The target was a thiamin/hydroxymethyl pyrimidine-binding YkoF putative domain-containing protein from Clostridia, possibly just one domain of it.

Target sequence: MPSCQFSLYPLGTGDLSPIIDKALEQLKDMGLQYEMGNMSTVFYGSSEEVFTALKRMYEAVSMHPVVMNFTVSNACPVAPKGKDKS

Starting nanobody binder, numbered sequentially along the chain: QVQLVESGGGLVQAGGSLRLSCAASGSISRFDTMGWYRQAPGKQREVVATSTSRGRLYYADSVKGRFTISRDNDKNTVDLQMNNLKPEDTADYYCRALNYDSYSGYTSYWGQGTQVTVSS

Structure prediction before any mutation:
């Protein structure tokens, strides 16, 4: 399953939390699994879902000057850490 | 304990319509996100449409304009109206309900699935 690691760097503002939260809302709206790390966030999905999410996150915060850096892999060795119950 | 009960799948001709229904039982809590996912043979499961408890909607590009999701938070139900169905919509459709926790975890529940087959 494809994975994506991204970092978001809002520029010229002291309060970054509201901007980052808008990006994370896009992952939640799509129901995607994600893990926040110290420097970046990793999320998982199909190729279509990953690139759709990246576009939506960028657009959701594009009223601010930002830098978004991302890496996409189809060879991730680590399974998502969420809990699925059935 | 939470159970999701799906209904409404079946065989339909291309251009036809189906309505999928899903009800969550065994919990009074409102879920952060409820939605529909699908899996075609030999493919990964993918999101079709979701609705958050605050009313935000998401649709996969392949179904926009053809599918409509609706949710009743009080009844814990989520329905998917599928119009203008195409053979490529053929898949097992799964209802999902999930809560994100305050960090990076989540808990989700899946229905057993309902098959939708669209013939040409």
């Amino acid at each position: 399953m494809p994975s994506c690691q991204f970092s978001l760097y809002p520029l010229g503002t002291g309060d970054l939390s509201p901007i980052i939260d808008k990006a994370l809302e896009q992952l939640k709206d799509m129901g995607l699994q994600y893990e926040m790390g110290n420097m970046s966030t990793v999320f998982y999905g199909s190729s279509e879902e990953v690139f759709t999410a990246l576009k939506r996150m960028y657009e959701a915060v594009s009223m601010h000057p930002v830098v978004m850096n991302f890496t996409v892999s189809n060879a991730c060795p680590v399974a998502p850490k969420g809990k699925d119950k059935s | 304990q939470v159970q999701l009960v799906e209904s409404g799948g079946g065989l339909v001709q291309a251009g036809g319509s189906l309505r999928l229904s899903c009800a969550a039982s065994g919990s009074i809590s409102r879920f952060d996100t409820m939605g529909w996912y699908r899996q075609a043979p030999g493919k990964q499961r993918e999101v079709v449409a979701t609705s958050t408890s605050r009313g935000r909607l998401y649709y996969a590009d392949s179904v926009k304009g053809r599918f409509t999701i609706s949710r009743d938070n009080d009844k814990n139900t989520v329905d998917l109206q599928m119009n203008n169905l195409k053979p490529e919509d053929t898949a097992d459709y799964y209802c999902r309900a999930l809560n994100y926790d305050s960090y990076s975890g989540y808990t989700s529940y899946w229905g057993q699935g309902t098959q939708v087959t669209v013939s040409s």

Nothing was measured in a laboratory, so all structures and binding effects here are computed predictions.

The first variant carried Y103->R and S108->G in the binder's CDR3 and was predicted to bind more tightly than the start. Y103 had only grazed target Y34 and M36, whereas arginine lay against M36, hydrogen-bonded to Y34 through the backbone and formed a salt bridge with D21. Glycine gave up serine's hydrogen bonds to target K83 and D84 but kept the backbone link to K85. Arginine's reach and charge probably helped, and both mutations entered the running best.

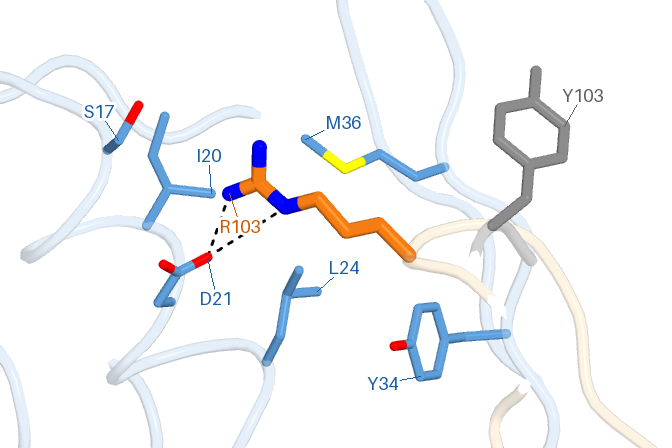
Y103->R near target D21, Y34 and M36, with the old side chain gray, the new one orange and target residues blue. Each close-up shows one of several predicted models, with close polar atoms joined by dashes; a bond that most other predictions lack is treated as absent in the text.

With T33->I in CDR1 and Y58->S in CDR2, computed binding went down sharply. Binder T33 had hydrogen-bonded to the backbone of target K28, and Y58 had rested against target M30 and R56. No reliable pose emerged, but isoleucine lacks a hydroxyl and serine cannot cover a ring's surface, so either could have been responsible.

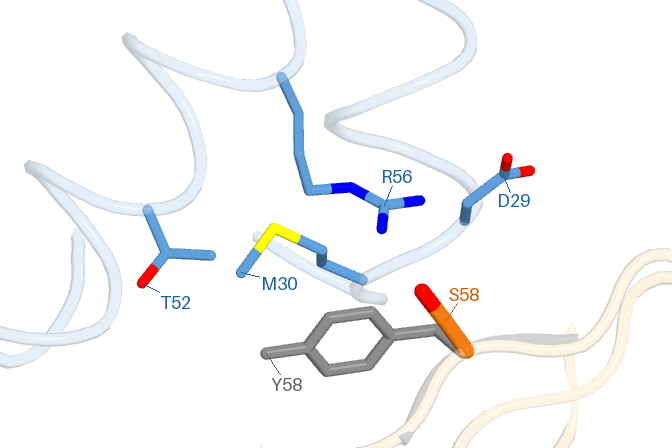
Y58->S laid onto the earlier pose, near target M30 and R56.

Y58->T with R96->M in CDR3 was expected to reduce affinity greatly. The complex could not be modelled with confidence. Threonine is much shorter than tyrosine, and neutral methionine could not replace the salt bridge from binder R96 to target D84.

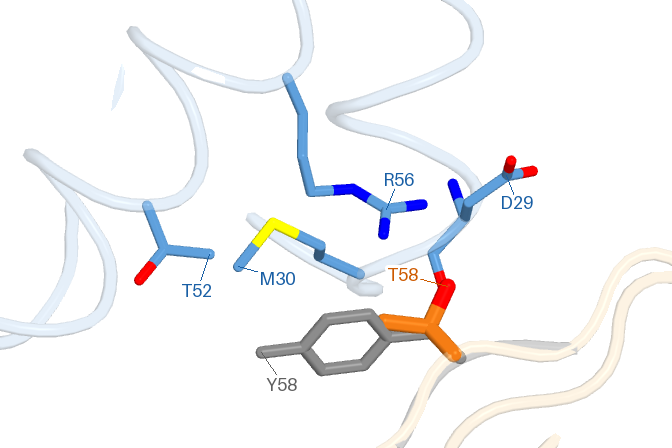
Y58->T superimposed on the earlier pose, beside target M30 and R56.

A variant combining Y58->L and Y109->F was predicted to bind far more weakly. Its placement was uncertain too. Phenylalanine retained the ring that had touched target K85, so suspicion fell on leucine, which is hydrophobic but lacks a flat face to set against methionine and arginine.

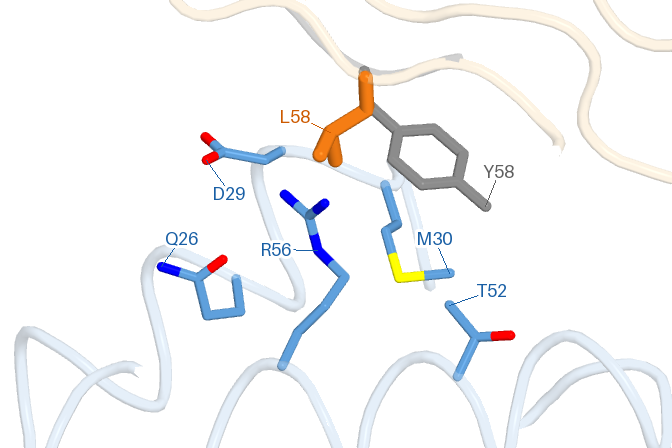
Y58->L placed on the earlier pose, with target D29, M30 and R56.

Computed binding fell steeply with R56->Y in CDR2 and Y106->L in CDR3. Binder R56 had formed salt bridges with target E25 and D29, while Y106 had hydrogen-bonded to Q33 and touched G82. There was no dependable pose to inspect, but removing a positive charge from an acidic patch was a plausible cost.

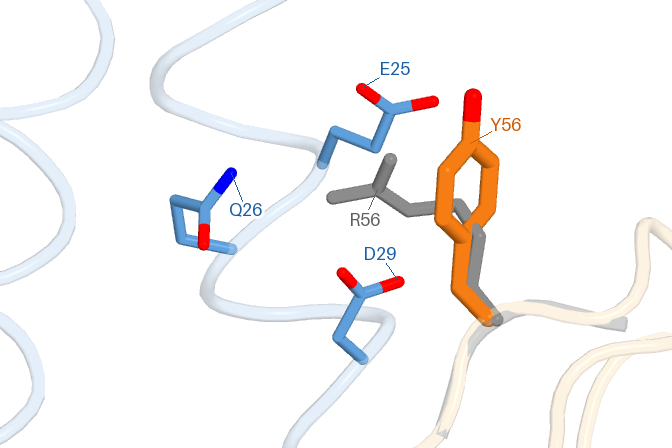
R56->Y overlaid on the earlier pose, near target E25 and D29.

The CDR3 pair Y100->E and Y106->V was expected to reduce affinity. Binder Y100 had nestled against target K28 and Y34 and hydrogen-bonded to the L32 backbone, and glutamate offered only a salt bridge to K28. Valine touched target Y34 in place of Q33 and G82, and binder residues 107 to 109 let go of K85. The new charge pair apparently did not repay these losses.

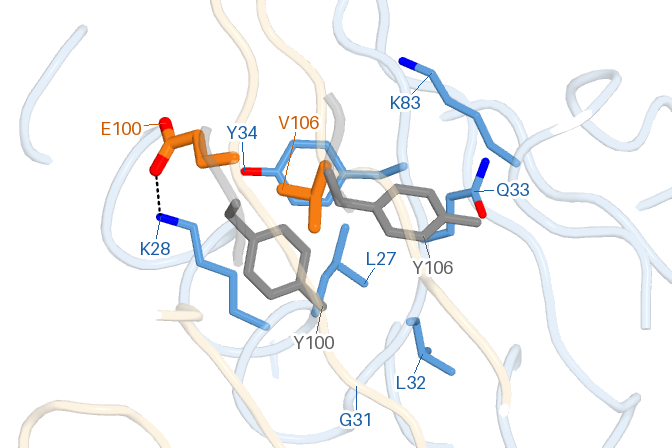
Y100->E and Y106->V among target K28, L32, Q33 and Y34.

For S102->G and G105->T, both in CDR3, computed binding went up. Position 105 had made no lasting contact, but threonine settled against target Q33 and hydrogen-bonded to the Y34 backbone. Binder R103 also gained a main-chain bond to target M36, although Y106 lost its bond to Q33, and G102 stayed peripheral. Threonine favors extended backbones and may have helped the loop pair with the target's strand. Both mutations joined the running best.

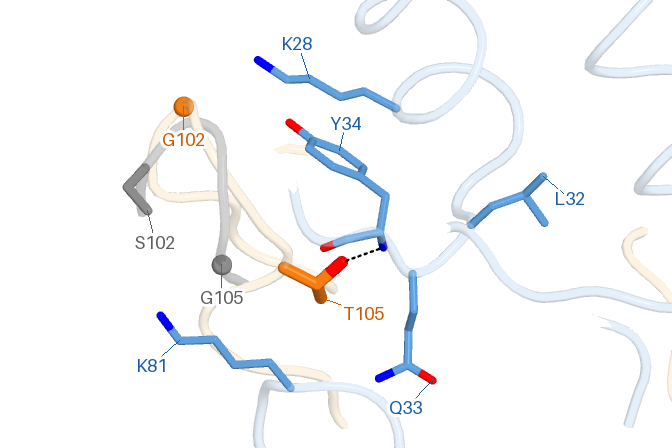
S102->G and G105->T beside target K28, Q33 and Y34.

R56->F together with Y100->F was predicted to bind much more weakly. The pose was unreliable. One phenylalanine removed the charge facing target E25 and D29, and the other removed the hydroxyl available to the L32 backbone, so their costs could not be separated.

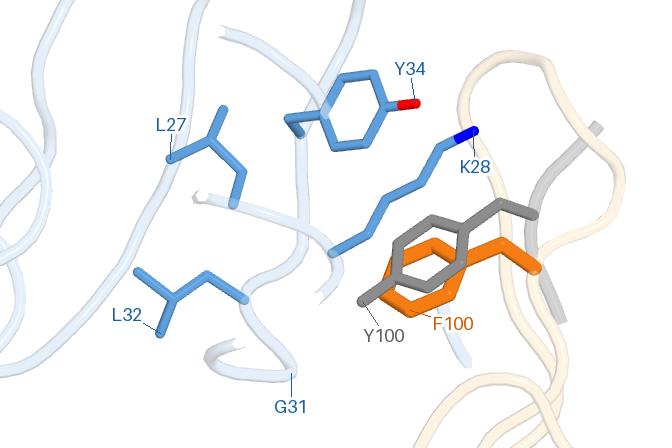
Y100->F near target K28, L32 and Y34.

Introducing S104->G and Y106->R into CDR3 was expected to enhance affinity. Like serine, glycine only brushed target Y34 and E35. Y106 by then had little contact with target G82 and K83, and arginine found no steady partner. Binder R103 and W110 even lost packing against target M36 and D84, respectively. The contacts did not explain the gain, but both mutations were carried into the running best.

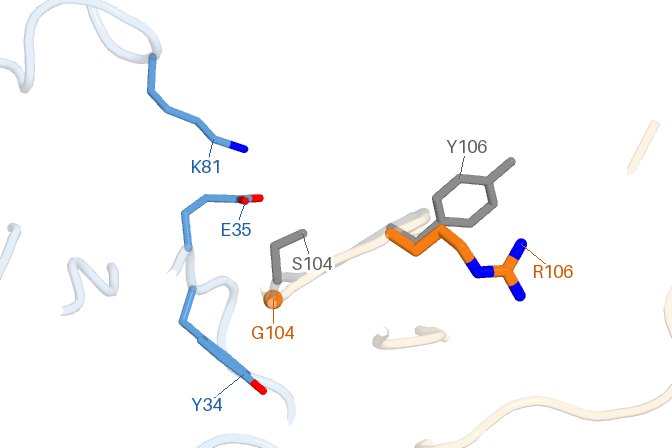
S104->G and Y106->R with target Y34, E35 and K81.

Under R56->L and D101->E, computed binding dropped a long way. Leucine still touched target D29 but could not form salt bridges with it or E25. E101 lost aspartate's faint contact with target Y34, and binder T105 lost its main-chain pairing there. New contacts from binder R106 to target G31 and Q33 evidently did not compensate.

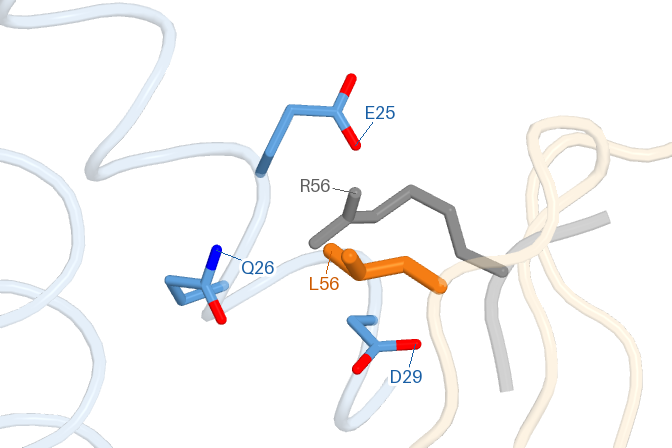
R56->L beside target E25, Q26 and D29.

The variant with Y100->S and G104->D was predicted to bind far more weakly. Serine merely skimmed target K28, giving up tyrosine's contacts with Y34 and L32, and aspartate hardly touched Y34. The binder shifted, and although R103 made a salt bridge with target D21, it lost its backbone bond to M36. The missing ring seemed the likelier cause.

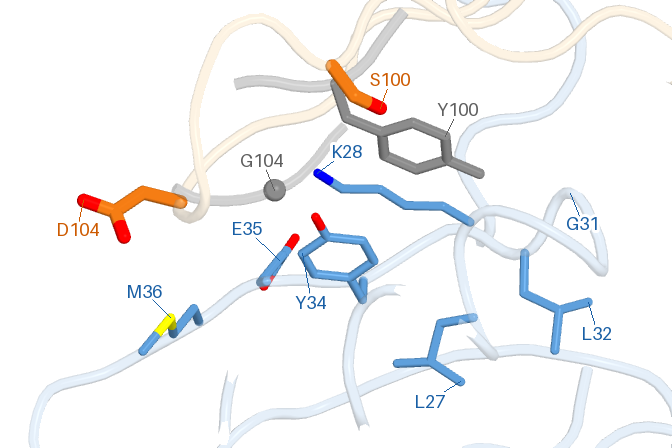
Y100->S and G104->D near target K28, L32, Y34 and E35.

Y58->R paired with R96->K was expected to reduce affinity severely. No trustworthy pose was found. Binder R96 had by then only marginal contact with target G31 and Q33, and lysine preserved its charge. The more suspect change was at 58, where a positive charge replaced the ring next to the target's own R56.

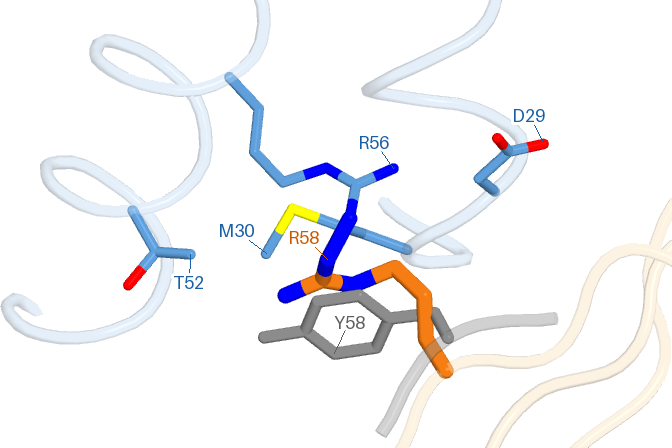
Y58->R near target D29, M30 and R56.

Computed binding went far down with T50->R in CDR2 and R103->S in CDR3. Binder T50 had hydrogen-bonded to the backbone of target D29, and R103 to that of M36. The new pose was undetermined, but arginine may have been too bulky for threonine's place, and serine may have supported the loop less well.

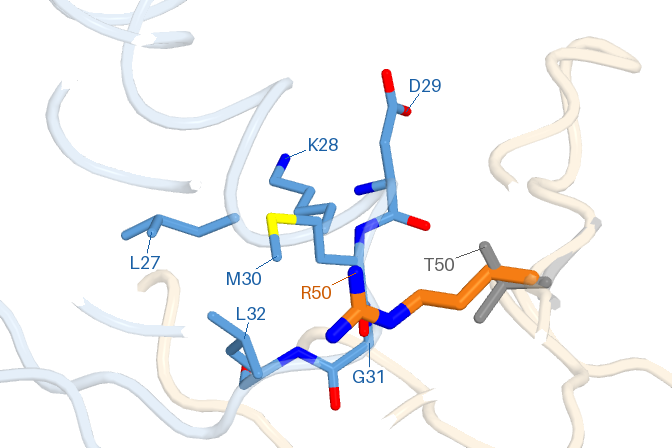
T50->R set onto the earlier pose, near target K28, D29 and M30.

R96->L with G104->N was predicted to bind much more weakly. Leucine lost arginine's light contact with target G31 and Q33, while asparagine leaned on E35. Elsewhere, binder framework Y37 lost its hydrogen bonds to the target's M30 and G31 backbone, and Y58 parted from target R56. This suggested that a residue can support the interface while hardly touching the target.

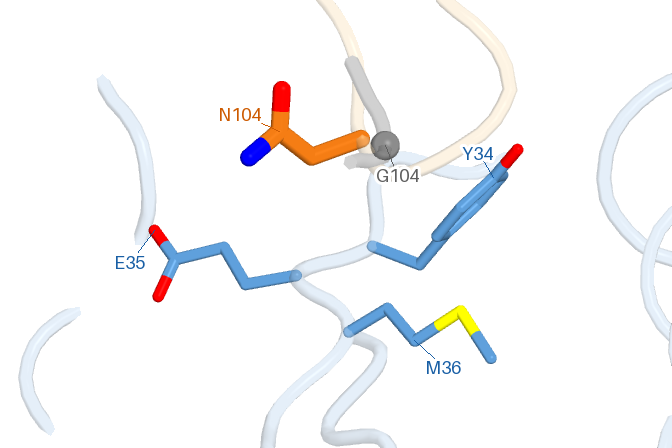
G104->N alongside target Y34, E35 and M36.

The combination of T33->L and R54->Q in CDR2 was expected to reduce affinity. Leucine traded threonine's hydrogen bond to the target K28 backbone for packing against D29 and G31, and glutamine lost arginine's slight contact with E25. Both changes plausibly suited this polar, acidic surface less well.

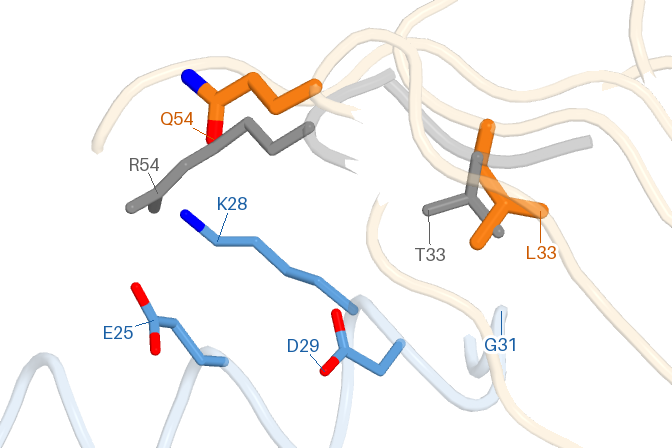
T33->L and R54->Q among target E25, K28, D29 and G31.

With T33->I and L98->N in CDR3, computed binding went down substantially. Isoleucine scarcely reached target K28 and lost the hydrogen bond, while asparagine abandoned leucine's contact with G31. Binder T52 and R56 also lost packing against target D29, suggesting a looser fit around the helix end.

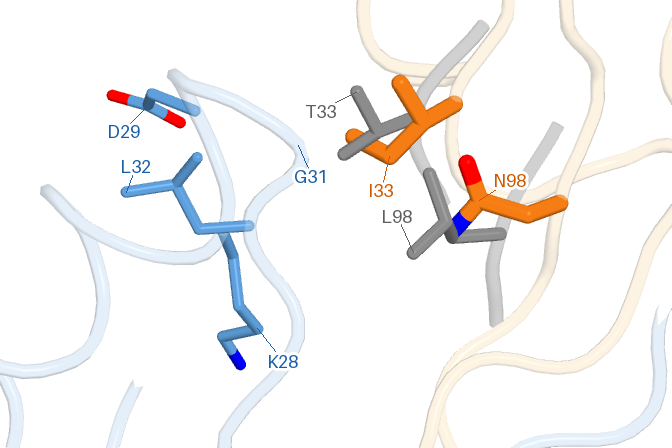
T33->I and L98->N near target K28, D29 and G31.

The best design overall carried S102->G, Y103->R, S104->G, G105->T, Y106->R and S108->G. It had a confidently modelled interface and was predicted to bind far more tightly than the start.

Final sequence: QVQLVESGGGLVQAGGSLRLSCAASGSISRFDTMGWYRQAPGKQREVVATSTSRGRLYYADSVKGRFTISRDNDKNTVDLQMNNLKPEDTADYYCRALNYDGRGTRTGYWGQGTQVTVSS

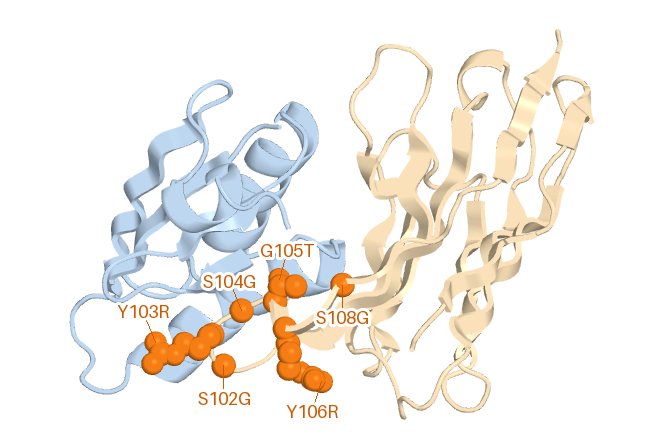
The final complex, with the target pale blue, the binder pale orange and side chains that differ from the start as orange spheres.

The predictions favored a binder that gripped the target's helix end and adjoining loop, from E25 to Q33, and paired with the strand at Y34 and M36. On the binder, that meant a positive R56 facing target E25 and D29, with tyrosine rings at 58 against target M30 and R56 and at 100 against K28 and Y34. The hydroxyl-bearing T33, Y37, T50 and Y100 bonded to the target backbone from K28 to L32, while hydrophobic V47 and L98 covered target M30 and G31.

Along the strand, the predictions favored binder R103 and T105, with glycines at 102 and 104. They disfavored removing the charge at binder 56, replacing either tyrosine ring, making 33 hydrophobic, enlarging 50 or 104, or altering R96. Because every mutation came with a partner, these preferences remained inferences, best supported at 33, 56, 58, 96 and 100, where several replacements pointed the same way.